Client: What surface of the target does the binder cover?

Consultant: A largely hydrophobic, helical face of dolichol-phosphate mannosyltransferase/apolipoprotein N-acyltransferase from Gammaproteobacteria, with some basic residues along its edge. The structures are computed, and every effect comes from comparing predicted interfaces, so nothing here is measured.

Client: The target sequence is: MKTLVFFATYNEAGNVQSMIDRIAESTPHADILVVDDNSKDGTLDILESLTRPNLKVVVRPGKLGLGTAHLLAWKYAIHHGYDILVTMDGDHSHDPADIPHLINRLNDNTDLVIGSRYAKGGQCDYTGYRLRVSQAANLASRLLLGIKLSEFTTSFRAFRVNRLNAIDFDALVVGGYSFFLTVIVQAHRHGLRVAEHPIHFHERNAGVSKIPPLEIFRGMANLVRLACVTHLTRVSDAFDNSPLDCEQCSGDSSLMRIRSRTAGKHAKDEICLHCGDAKHGITAQ

The starting minibinder, 65 residues long, is: MTEEERLRRELRDFVLYLFTETRNGRLDEEDYEEFKEFLDKSDLPVLIIFVLVFAIFYAVYRRLR

Predicted starting complex, target first:
Amino acid sequence: MKTLVFFATYNEAGNVQSMIDRIAESTPHADILVVDDNSKDGTLDILESLTRPNLKVVVRPGKLGLGTAHLLAWKYAIHHGYDILVTMDGDHSHDPADIPHLINRLNDNTDLVIGSRYAKGGQCDYTGYRLRVSQAANLASRLLLGIKLSEFTTSFRAFRVNRLNAIDFDALVVGGYSFFLTVIVQAHRHGLRVAEHPIHFHERNAGVSKIPPLEIFRGMANLVRLACVTHLTRVSDAFDNSPLDCEQCSGDSSLMRIRSRTAGKHAKDEICLHCGDAKHGITAQ
Amino acid sequence: MTEEERLRRELRDFVLYLFTETRNGRLDEEDYEEFKEFLDKSDLPVLIIFVLVFAIFYAVYRRLR
């Protein structure tokens, strides 16, 4: 099974080398994709110094949002013929030793495995306010969406790559935590079989800042919107995930465009997941 | 019992009511009991957040149903 492990970086100079080493140790047969959003803290110098045949580094011109980095990884995995894609955080919050366990849960009956902090046997090192907010968000997601999972918002996931095109990529161009939740909603609605594997989530630095109240409100609004969509609309099979060329990019990256569902009454914008080049798409009659 | 404890109980009961109403007769008993246990251990800010989320969803659900 040809396997890709992906994580995104922005100013992770203290973590990136050791994350790559730990992934290579736990999953020595996998290729590693790192998408860096133009780090300024020495991360890129470290990545450039690494000479690994199974390491691919993609540098974007700036922060284009975590969801677009994940979609880039999806399209990369499809384009290069991978069988398995594992996504994760690059700051040691997710333990690379869990990667083989997520992969082993992918079988003929499972299309997506979620590393779950809150499934039985899982553990989350958040404390206090941050833990309560995270627990509340995941429970509310389960209850409002009617999807029997314990974890909706973590990035630590393993996918059967040949099932990714069953999801409408245009519906996934969203910001922040909405991407991870939307992926599960789309997977569920399109009949992907989803399983959880308990993980221990590690907090790298004690005293992580409280989530700003505006971010909580935004998260609540997005959850209600997704719940309404899930319960009140039918899933659409009329979508097109075909690659789109980018005139600004060359080689493999030229296939990384996607239609954006940004604000616009009469047209969908196009965006390159690699360079961020944006065009207003005009729908042919 | 303090006014805060009374308010917490009232908010908890209201959230559970809203949850039950959005199930349209398809209430999962395991989900209900887990939710009740979570709410019983929740402080006032968490309960307020759940009231807002479930009340907004219930209002939209009723309008679009």

How do they meet?

Consultant: The binder's third helix lies across target residues including Leu144, Met220, Val224 and Leu232. Its second helix covers the target's Ala136, Leu139 and Leu143 and forms salt bridges to Arg142 and Lys148. Its first helix also reaches Leu143.

Client: What does the replacement E34K do to the binder?

Consultant: Predicted affinity is about the same. Glu34, in the second helix, forms a salt bridge with the target's Arg142. Lysine puts a like charge near that arginine but packs against Leu139, which may compensate. The starting design remains the running best.

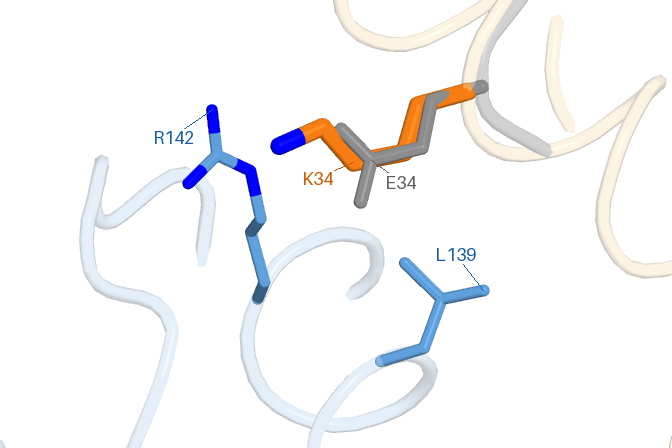
E34K beside target Leu139 and Arg142, with the old side chain gray, the new one orange and target residues blue. Dashes in these pictures mark polar contacts in a single prediction; the text follows the consensus of the predictions, so the two can differ.

Client: And F38W, one turn along?

Consultant: It is predicted to impair binding. Phe38 rests on the target's Ala136 and Leu139. Tryptophan keeps both contacts and adds Arg132, so the contacts alone don't explain the loss. The larger ring may simply fit less comfortably.

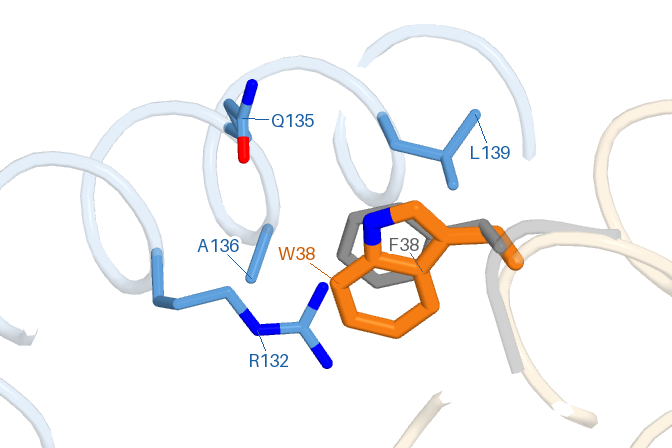
F38W with target Arg132, Gln135, Ala136 and Leu139.

Client: What about S42F?

Consultant: That brings a large predicted loss. Ser42 sits in a binder loop and only grazes the target's Arg132. The variant has no reliable placement on the target, so I can only infer that a bulky ring crowds this spot or disturbs the loop.

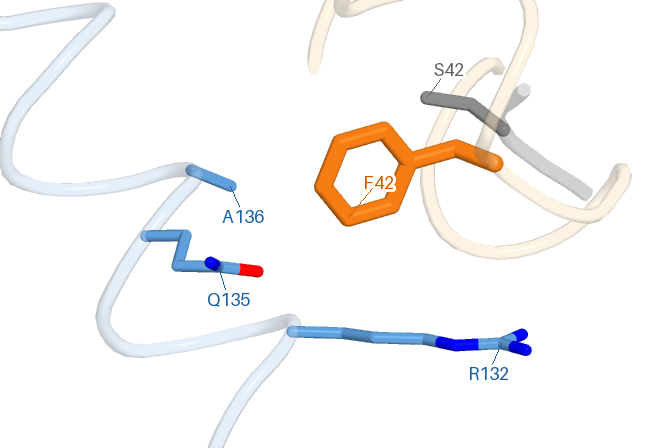
S42F with target Arg132, Gln135 and Ala136.

Client: How do R23L and F35E fare together?

Consultant: Predicted affinity is far lower, and the binding arrangement becomes uncertain. Arg23, in the first helix, hydrogen-bonds to the backbone of the target's Leu143, which a leucine side chain cannot do. Phe35 covers Leu139 and Leu143, where glutamate would press a charge against hydrocarbon. That looks costly, though the effects aren't separated.

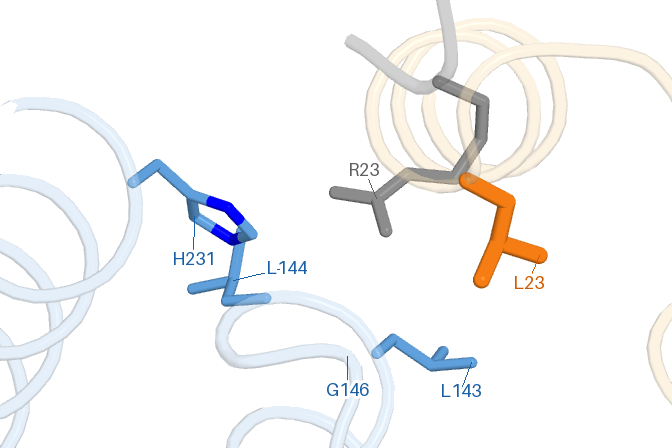
R23L, laid onto the earlier design's pose, with target Leu143, Leu144, Gly146 and His231.

Client: Suppose the variant has E30D, F38N and F57M.

Consultant: It is far inferior by the score, with no dependable model of the complex. Glu30 only brushes the target's Lys148, but Phe38 covers Ala136 and Leu139, and Phe57, in the third helix, spans Leu144, Val224, Ala227, Cys228 and His231. Trading those rings for a small amide and a flexible chain plausibly removes too much packing.

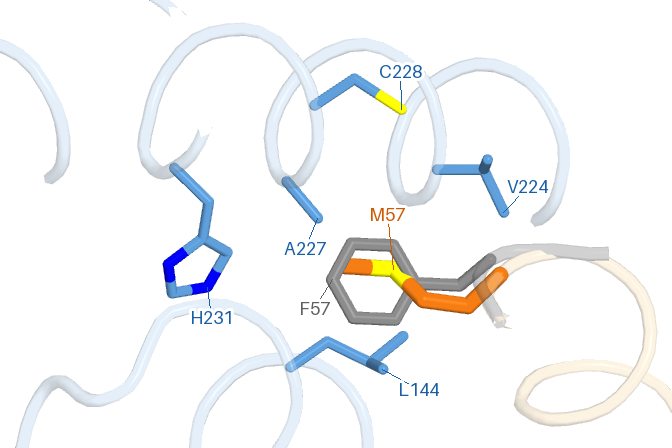
F57M with target Leu144, Val224, Ala227, Cys228 and His231.

Client: And D31T with F38L and F57M?

Consultant: The predicted loss is large, and the binder's position is unresolved. Threonine cannot make Asp31's salt bridges to the target's Arg142 and Lys148. Leucine and methionine keep positions 38 and 57 hydrophobic but lack the broad, flat faces of the rings. Any of the three could contribute.

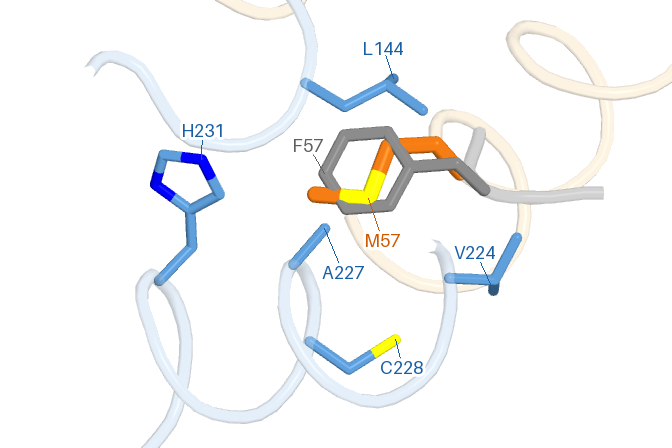
F57M in this variant, with target Leu144, Val224, Ala227, Cys228 and His231.

Client: What happens with F19M, E34Q and F35N?

Consultant: They are predicted to impair binding severely, leaving no trustworthy pose. The binder's Phe19 and Phe35 both lean on the target's Leu143, and Phe35 also meets Leu139. Glutamine gives up the salt bridge to Arg142, but so does lysine, without net cost. I therefore suspect the loss of cover over those leucines.

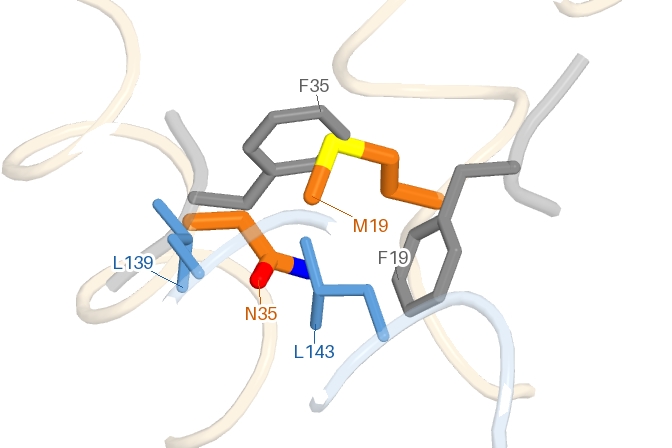
F19M and F35N, laid onto the earlier design's pose, with target Leu139 and Leu143.

Client: How about E37N, I49T and Y61V?

Consultant: Predicted binding is essentially unchanged. Binder position 37 has no steady target contact either way. Ile49 packs against the target's Met220, whereas threonine hardly reaches it. Tyr61 contacts Leu232, and valine meets His231 instead. Glu34 also picks up Leu139. These positions seem tolerant as a group, but the starting design stays the running best.

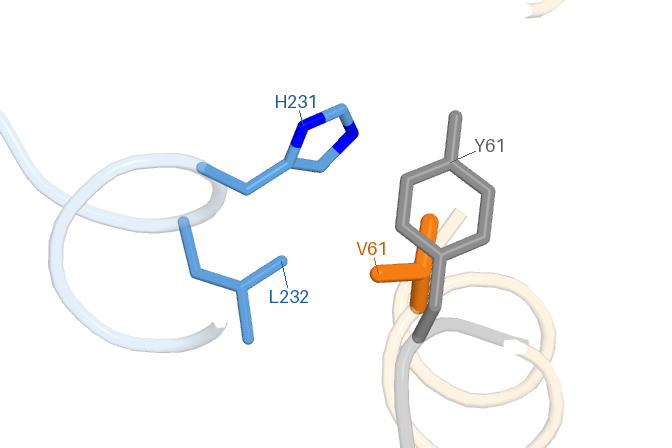
Y61V with target His231 and Leu232.

Client: What if F19L, F54L and F57L are combined?

Consultant: Predicted affinity is much lower, and no convincing complex emerges. Between them, these three binder rings cover the target's Leu143, Leu144 and the patch from Val224 to His231. Leucine is hydrophobic too, so the likely problem is lost size and shape, though no single position can be blamed.

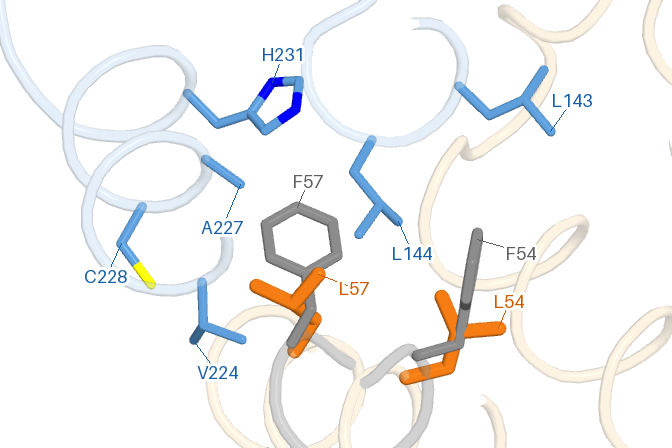
F57L and F54L with target Leu143, Leu144, Val224, Ala227, Cys228 and His231.

Client: And F50L alone?

Consultant: That gives a predicted gain. Phe50, in the third helix, touches the target's Ala136 and Ala140. Leucine keeps only Ala136, but the binder's Phe54 now reaches Ala140, and Ile56 meets Val224. A smaller hydrophobic side chain may let the helix settle more snugly. This variant becomes the running best.

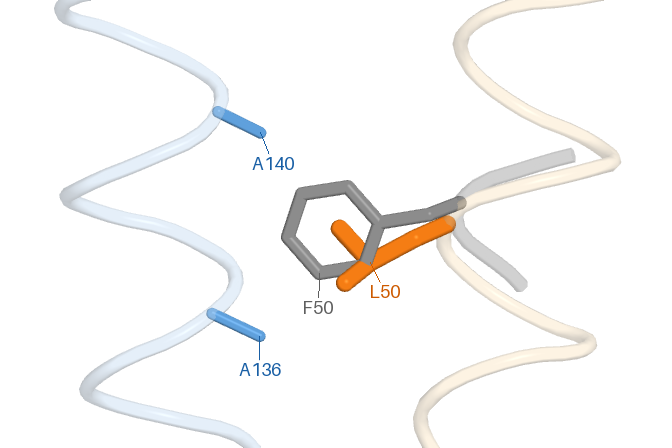
F50L with target Ala136 and Ala140.

Client: With Leu50 in place, what do L52F and V60Q do?

Consultant: The variant is greatly inferior by the score, and its placement is uncertain. The binder's Leu52 lies against the target's Met220, and Val60 against Cys228. A ring might crowd the first site, while a longer, polar glutamine might suit the second poorly. Neither replacement is carried forward.

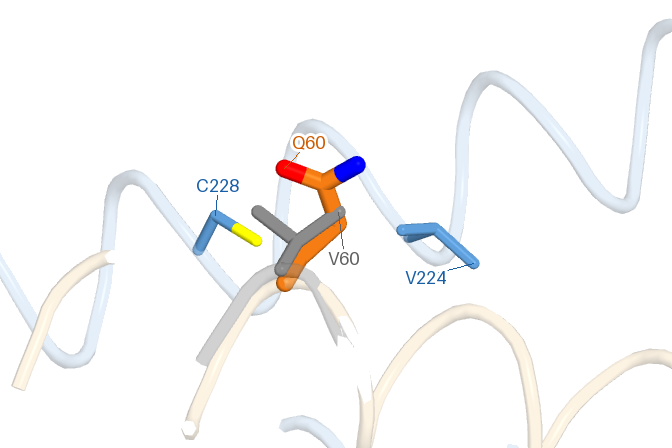
V60Q with target Val224 and Cys228.

Client: What about F19Y and D31N?

Consultant: Predicted affinity is higher. Tyr19 keeps an aromatic ring on the target's Leu143. Asn31 gives up aspartate's salt bridges to Arg142 and Lys148, but hydrogen-bonds to Arg142 and still touches Leu143. Elsewhere, the binder's Ser42 gains a hydrogen bond to Arg132, and Phe38 gains a backbone one. A neutral amide may sit more easily beside a leucine, though the credit belongs to the pair. Both join the running best.

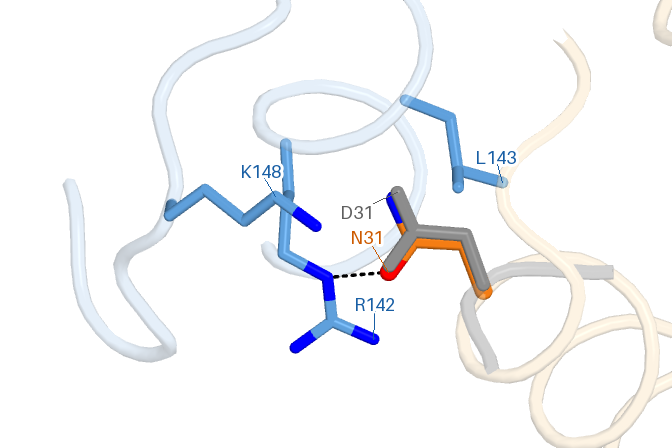
D31N with target Arg142, Leu143 and Lys148.

Client: How does adding R23F, E34M and V46I turn out?

Consultant: It is predicted to improve binding. Phe23 loses arginine's hydrogen bond and only skims the target's Leu143, Leu144 and His231. Met34 keeps the Leu139 contact and packs along Arg142 in place of the salt bridge. In the third helix, Val46 touches Tyr129, while isoleucine also reaches Arg132 and Val133.

Elsewhere, the binder's Glu30 pairs with Lys148, Asp43 pairs with Arg132, and Asn31 packs against Arg142, while Phe38 and Lys41 lose contacts with Arg132. Broader packing and the new salt bridges plausibly outweigh the losses. All three replacements enter the running best.

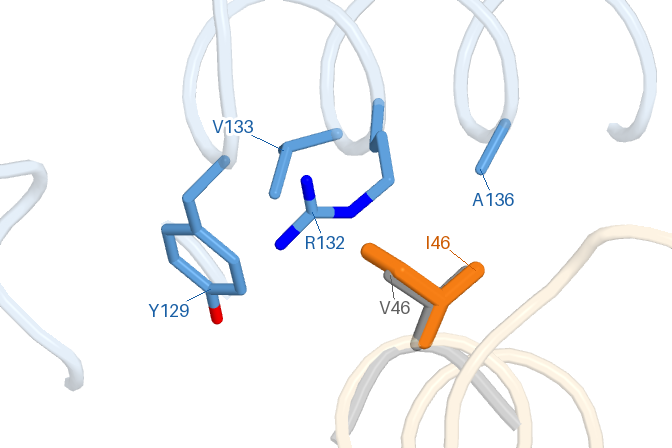
V46I with target Tyr129, Arg132, Val133 and Ala136.

Client: And Y19A with L50D?

Consultant: There is a large predicted loss. Ala19 no longer holds the target's Leu143, and Asp50 scarcely touches Ala136, bringing a charge to a nonpolar patch. The binder's Ile46 loses Tyr129 and Ile49 loses Ile216. A new salt bridge from Glu30 to Arg142 apparently cannot make up for the missing hydrophobic contact.

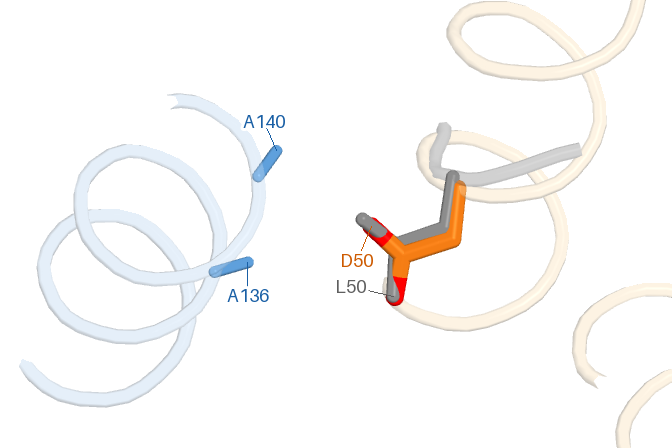
L50D with target Ala136 and Ala140.

Client: Which design is best overall?

Consultant: The one carrying F19Y, R23F, D31N, E34M, V46I and F50L. Its predicted affinity is far higher than the starting design's, and its interface is modelled with confidence.

Its sequence is: MTEEERLRRELRDFVLYLYTETFNGRLDEENYEMFKEFLDKSDLPILIILVLVFAIFYAVYRRLR

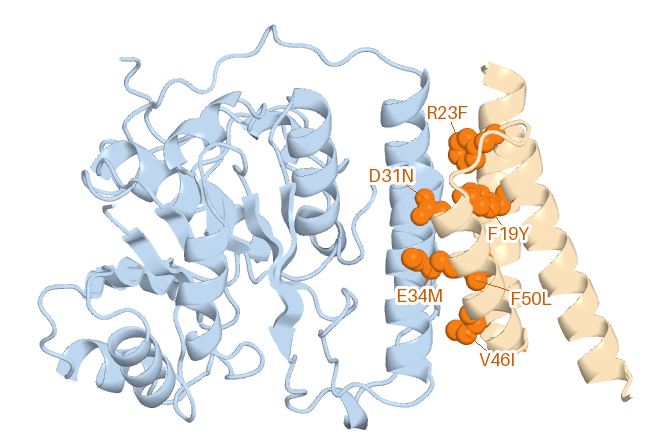
The final complex, with the target pale blue, the binder pale orange and side chains that differ from the start as orange spheres.

Client: So what does this target want from a binder?

Consultant: The predictions favor well-fitted hydrophobic cover. Keep aromatic rings at binder positions 19, 35, 54 and 57, over the target's Leu139, Leu143, Leu144 and the Val224 to Cys228 stretch, although that evidence comes from combined replacements. Size matters too: phenylalanine is preferred to tryptophan at 38, and leucine to phenylalanine at 50, both facing Ala136. Aliphatic side chains at 46, 52 and 60 fill out the favored interface.

At the edge, the best design meets the target's Arg142 with neutral Asn31 and Met34, and places acidic Asp28 and Glu30 by Lys148 and Asp43 by Arg132. The predictions argue against a bulky ring at 42, polar or charged side chains on the hydrophobic face at 35, 38 or 50, and removing several aromatic rings at once.